# Mutating a minibinder against a Streptomyces anti-sigma factor antagonist

The target was an anti-sigma factor antagonist from Streptomyces.

Target sequence: MADGGGGAGGTGGTGRGSAGGPGAPRRHEDEWAVLRVSGELDLVTSPALRQSVHDVVATGRHSVVLDLSGVVFCDSSGVGVLIAARRLMRSCRGRLRLILPAGGAADGSHVNRVLGALGVRRLFDVYPDVDAAVDEESRPLSA

Starting binder sequence: MSRAELILKFIRDFFNDALDVLKEGEEDEKEIRERIIDLFYKEYGKFPGFEEALREFLKEYREIQ

All structures and outcomes described here are computed predictions, and none has been checked by experiment.

## E43S

Glu43, in the binder's second helix, lay against target Asp75 despite their like charges and hydrogen-bonded to the side chain and backbone of target Ser76. Replacing it with serine gave a far poorer predicted binder, so the starting design remained the parent.

The new serine only grazed target Ser76. It was probably too short to fill this space, a loss that relieving the charge repulsion could not offset.

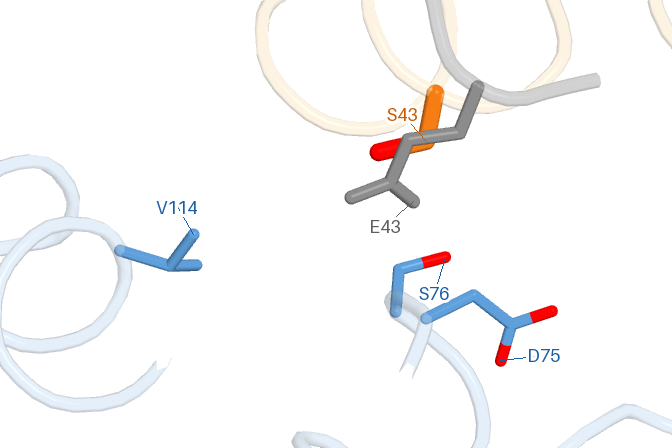
E43S beside target Asp75, Ser76 and Val114, with the old side chain gray, the new one orange and target residues blue. In every panel, a dashed line is a polar contact in that particular model; only those that persist from model to model count as bonds in the text.

## I7L and F10M

In the binder's first helix, Ile7 brushed target Leu43, while Phe10 rested on target Leu43, Ser76 and Ser77. Changing them to leucine and methionine left predicted affinity about the same, and the parent was kept.

Leu7 settled against target Leu43, whereas Met10 held target Leu43 and Ser77 but lost Ser76. Small gains and losses among these nonpolar side chains may have cancelled out.

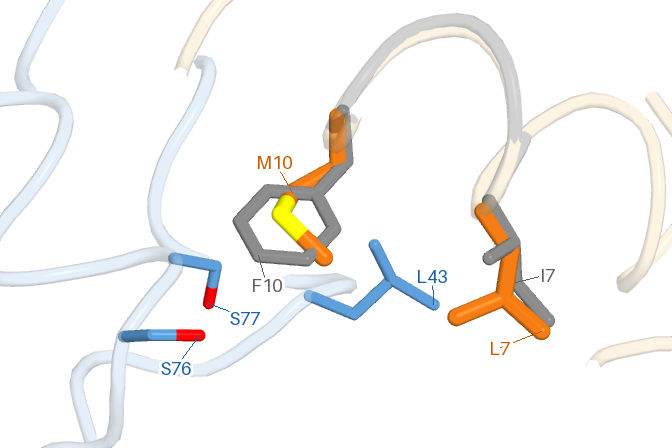
I7L and F10M with target Leu43, Ser76 and Ser77.

## E43T

This mutant put threonine in place of binder Glu43, the neighbor of target Asp75 and Ser76. The mutation was expected to reduce affinity sharply and was dropped.

Threonine touched both target residues but formed neither of glutamate's hydrogen bonds. Its short, branched side chain may have lacked the reach to sit well here.

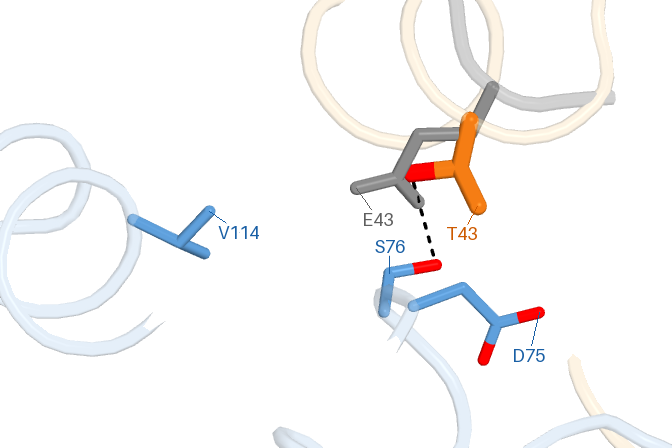
E43T with target Asp75, Ser76 and Val114.

## E26K

Glu26, in a binder loop, made only glancing contact with target Arg122. Reversing its charge had no clear effect on predicted binding, and the parent stood.

Lys26 found no lasting partner on the target, suggesting that the original contact had contributed little.

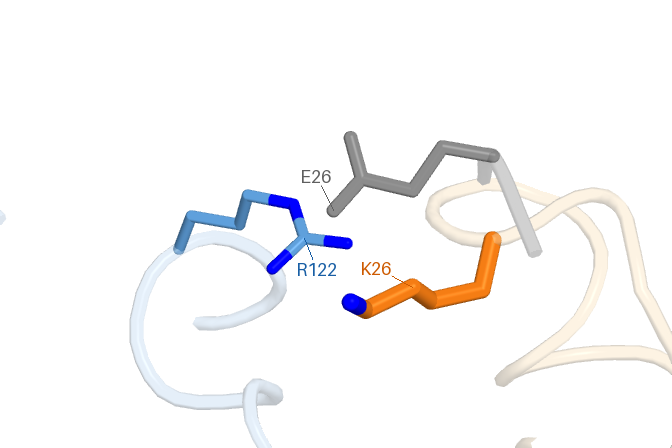
E26K with target Arg122.

## Y44H

Binder Tyr44, in the second helix, leaned on target Leu43 and Asp75 and hydrogen-bonded to target Asp75, Ser77 and the Leu43 backbone. The histidine mutant was a poorer predicted binder and was set aside.

His44 exchanged all of this for a hydrogen bond to target Ser76. The smaller, more polar ring probably covered target Leu43 less well, and salt bridges gained elsewhere, to target Arg87 and Arg90, did not compensate.

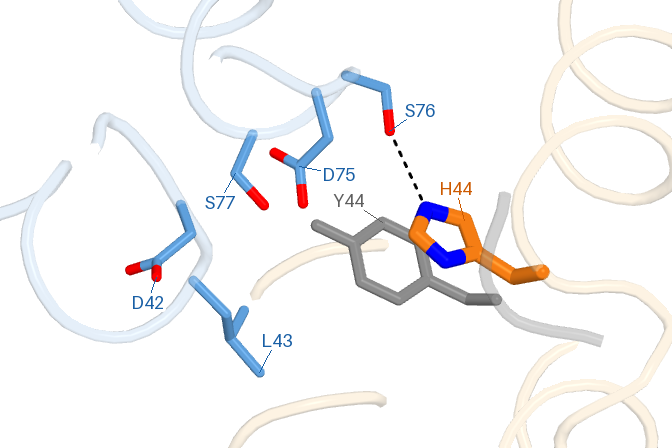
Y44H with target Asp42, Leu43, Asp75, Ser76 and Ser77.

## R55E and E63K

These mutations reversed the charges of Arg55 and Glu63 in the binder's third helix, where neither consistently touched the target. Together they were expected to reduce affinity greatly, and neither was kept.

The mutant could not be placed on the target with confidence. Direct contacts do not explain this, although disturbed charge pairing within the binder is one possibility.

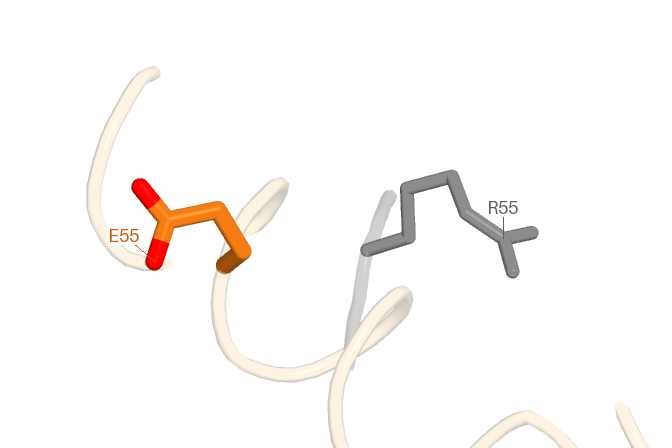
R55E, with the mutant laid onto the parent's pose and no target residue near enough to draw.

## E51K

Glu51, also in the binder's third helix, had no stable contact with the target. With lysine there, the mutant was a better predicted binder and became the new parent.

Lys51 did not engage the target either. Elsewhere, binder Asp20 gained a salt bridge to target Arg87 and binder Asp17 moved against that arginine, while binder Asn16 lost its hydrogen bond to it. Any benefit was presumably indirect, and the contacts leave its cause unclear.

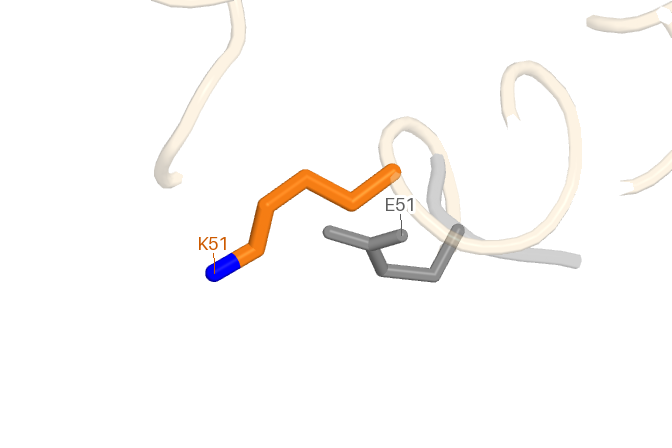
E51K, with no target residue near enough to draw.

## R33W and I36L

In the binder's second helix, Arg33 had no regular target partner and Ile36 just reached target Leu118. Introducing tryptophan and leucine, respectively, was expected to enhance affinity. This mutant, which also carried E51K, took over as the parent.

Trp33 lay on target Gly80 and Ile83, and Leu36 on target Ser76 and Val79. The binder shifted, taking its Phe10 away from target Ser76 and onto Ser46 and Pro47. Glycine leaves room for a broad ring, so better burial of this largely nonpolar helix face is a plausible reason, though neither mutation was tried alone.

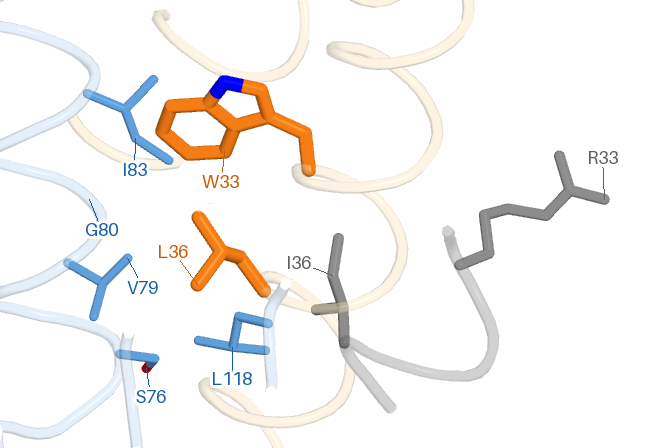
R33W and I36L with target Ser76, Val79, Gly80, Ile83 and Leu118.

## L6R

Leu6, in the binder's first helix, now skimmed target Pro47. The arginine mutant was a comparable predicted binder and did not replace the parent.

Arg6 made no persistent target contact. The position was probably peripheral enough to leave a charged side chain in solvent.

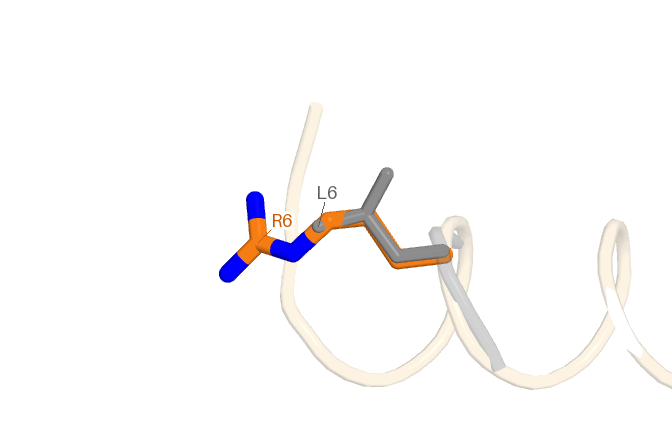
L6R, with no target residue near enough to draw.

## R35H

Binder Arg35, in the second helix, hydrogen-bonded to the backbone of target Leu118. Substituting histidine was expected to leave affinity much as it was, so arginine stayed.

His35 rested against target Leu118 instead. Ring packing may have been an even trade for an exposed hydrogen bond.

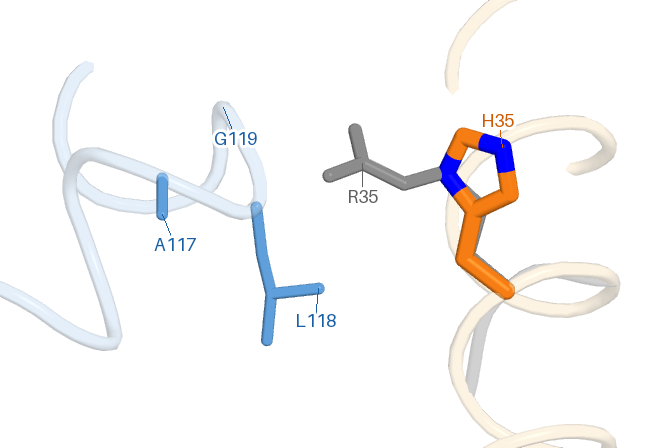
R35H with target Ala117, Leu118 and Gly119.

## I7F

In this parent, binder Ile7 sat against target Leu43. Enlarging it to phenylalanine made little difference to predicted affinity, and the mutation was not adopted.

The ring reached both Leu43 and Val44 of the target, but binder Phe40 lost its hold on Leu43. Packing around this loop seems to have been redistributed rather than improved.

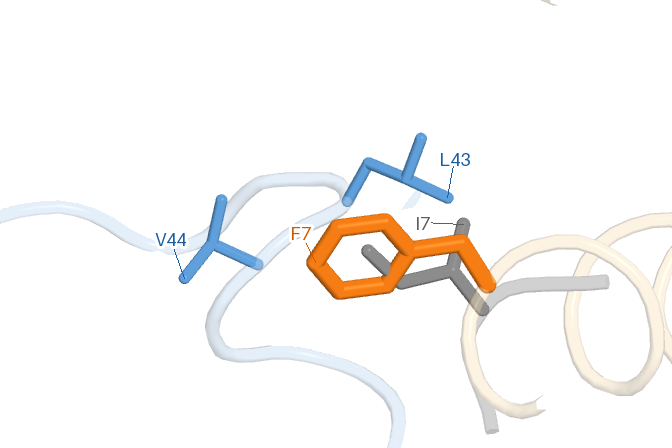
I7F with target Leu43 and Val44.

## F10A and Y44F

Binder Phe10 spanned target Leu43, Ser46, Pro47, Arg50, Ser77 and Val81, while binder Tyr44 both touched and hydrogen-bonded to target Leu43 and Asp75. With alanine and phenylalanine in their respective places, predicted binding was roughly unchanged. The parent was retained.

Ala10 reached only target Leu43 and Pro47. Phe44 kept tyrosine's packing without its hydrogen bonds, which, taken with Y44H, suggests that the nonpolar ring mattered more than the hydroxyl. The contacts do not explain why losing Phe10 was tolerated, and one mutation may have masked the other.

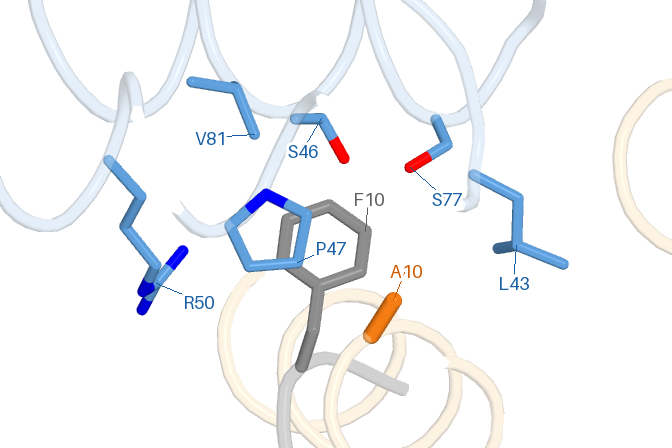
F10A with target Leu43, Ser46, Pro47, Arg50, Ser77 and Val81.

## D13E

Asp13, in the binder's first helix, formed a salt bridge with target Arg50. Lengthening it to glutamate produced a much poorer predicted binder, which was discarded.

The salt bridge survived, but the pose changed, and binder Phe10 left target Ser46, Pro47 and Arg50 for Ser76. The extra methylene may have made the charge pair hard to maintain without displacing the helix.

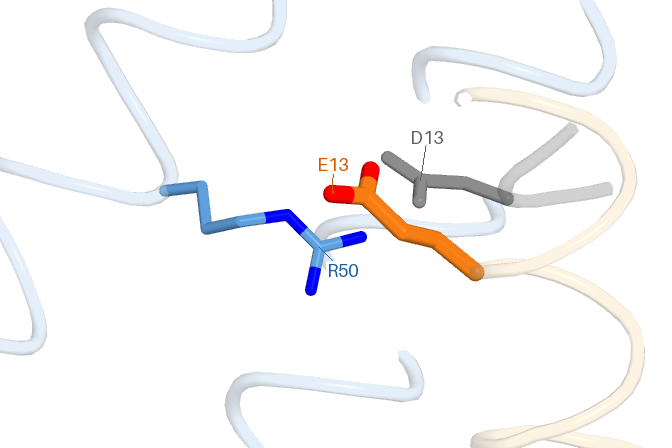
D13E with target Arg50, the parent being laid onto the mutant's pose.

## F10M and L36F

Binder Phe10, which covered the patch around target Pro47, became methionine, and binder Leu36, on target Ser76 and Val79, became phenylalanine. A large reduction in affinity was expected, so the parent was unchanged.

Met10 touched target Leu43, Val44 and Pro47, and Phe36 spread across target Val79, Gly80, Ile83, Leu118 and Val120. Meanwhile, binder Asp13 lost its salt bridge to target Arg50. Because other mutants had tolerated changes at position 10, the bulk of Phe36 is the likelier cause, but it was not isolated.

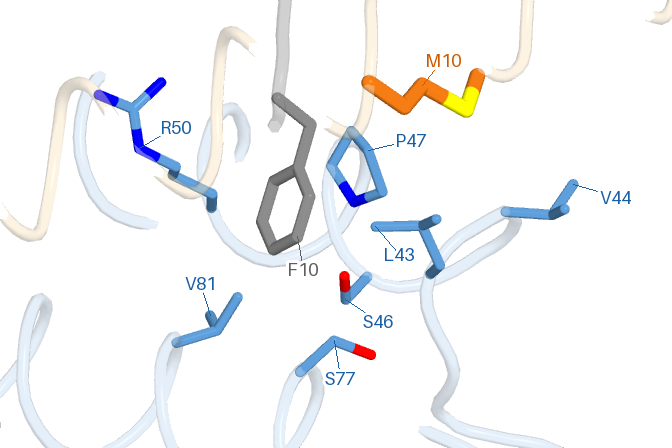
F10M with target Leu43, Val44, Ser46, Pro47, Arg50, Ser77 and Val81.

## D28L

Asp28, in the binder's second helix, paired with target Arg122 in a salt bridge. The leucine mutant was neither a better nor a poorer predicted binder and was not carried forward.

Leu28 lay along the arginine, and binder Arg35 lost its hydrogen bond to target Leu118. Salt bridges exposed to water often add little, which may explain why packing sufficed.

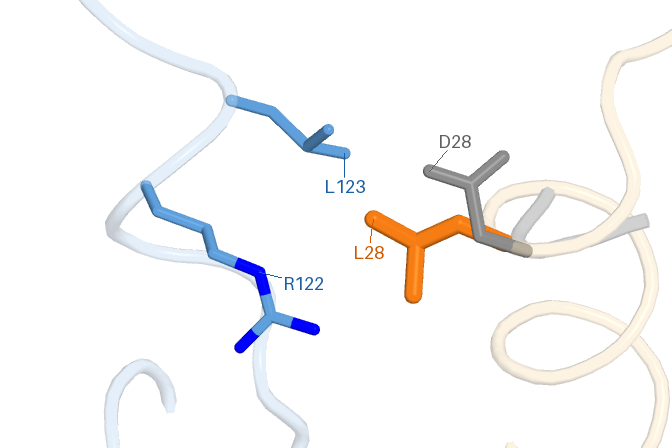
D28L with target Arg122 and Leu123.

## L6V

Binder Leu6, in light contact with target Pro47, was shortened to valine. No real change in affinity was expected, and the parent remained.

Val6 sat more firmly on the proline. As with L6R, the result suggested that little depended on this edge position.

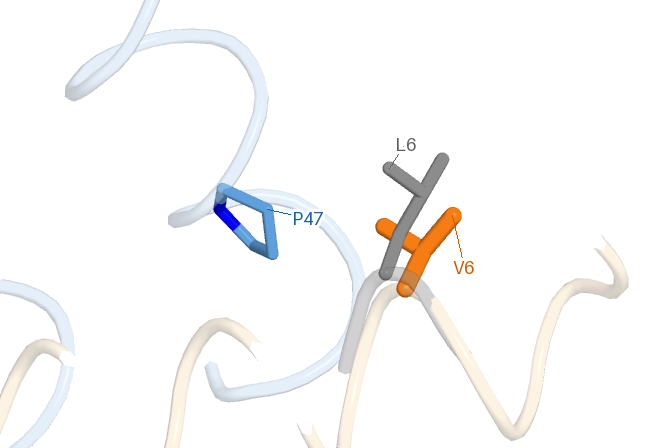
L6V with target Pro47.

## E43H

Binder Glu43, still beside target Asp75 and hydrogen-bonded to target Ser76, was exchanged for histidine. This mutant was a far poorer predicted binder and was rejected.

No reliable binding pose emerged, so new contacts could not be assigned. A rigid ring may have fitted badly where a flexible chain had been.

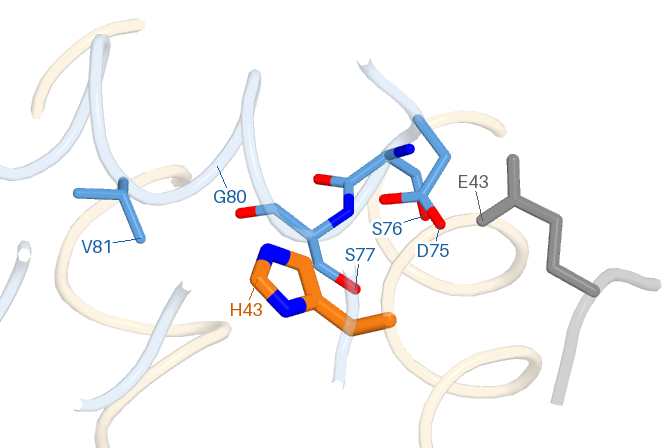
E43H laid onto the parent's pose, with target Asp75, Ser76, Ser77, Gly80 and Val81.

## W33F and E43L

Binder Trp33, on target Gly80 and Ile83, became phenylalanine, and binder Glu43, against target Asp75 and Ser76, became leucine. Predicted affinity stayed about level, and the parent was kept.

Phe33 covered the same target residues as tryptophan, while the new leucine touched target Asp75 without hydrogen bonding. Glutamate's hydrogen bonds were therefore dispensable, at least alongside W33F. Leucine may have supplied the reach that serine and threonine lacked, without histidine's rigidity.

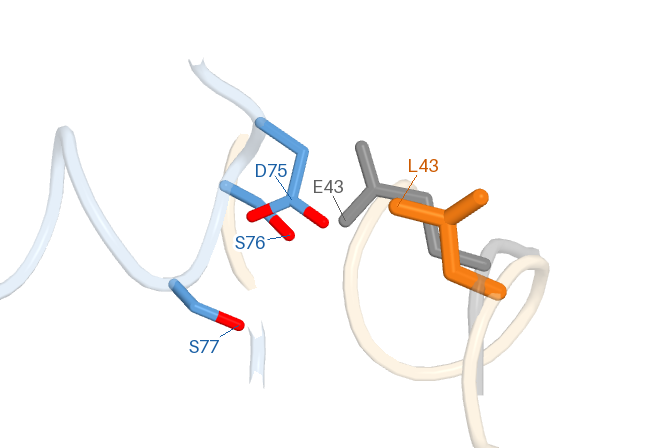
E43L with target Asp75, Ser76 and Ser77.

## The final design and what the target wants

The best design combined E51K, R33W and I36L. It was a far better predicted binder than the starting design, with a confidently modelled interface.

Final binder sequence: MSRAELILKFIRDFFNDALDVLKEGEEDEKEIWERLIDLFYKEYGKFPGFKEALREFLKEYREIQ

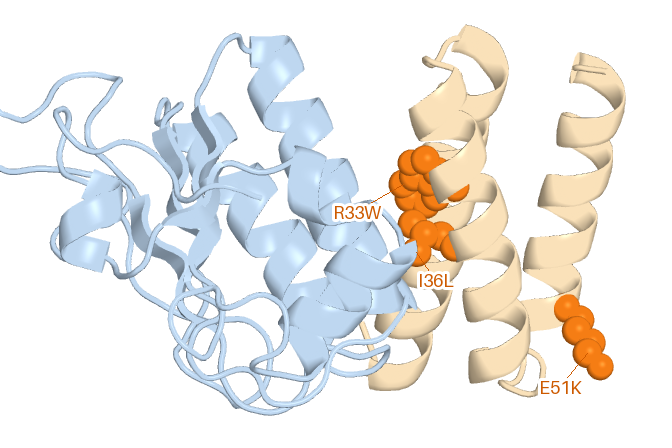
The final complex, with the target pale blue, the binder pale orange and the side chains that differ from the start as orange spheres.

The predictions favor nonpolar coverage of the target helix bearing Val79, Gly80 and Ile83, using an aromatic ring at binder position 33 together with leucine at 36. Around target Leu43, Asp75 and Ser76, they favor tyrosine or perhaps phenylalanine at binder position 44, and glutamate or possibly leucine at 43. Opposite target Arg50, they prefer the short aspartate at binder position 13. Lysine at 51 was also favored, despite lying off the interface.

Binder positions 6, 7, 26, 28 and 35 accepted the substitutions tried without a predicted gain, and Phe10, for all its contacts, was replaceable in some combinations. The predictions argue against serine, threonine or histidine at binder position 43, histidine at 44, glutamate at 13, and the pairs F10M with L36F and R55E with E63K.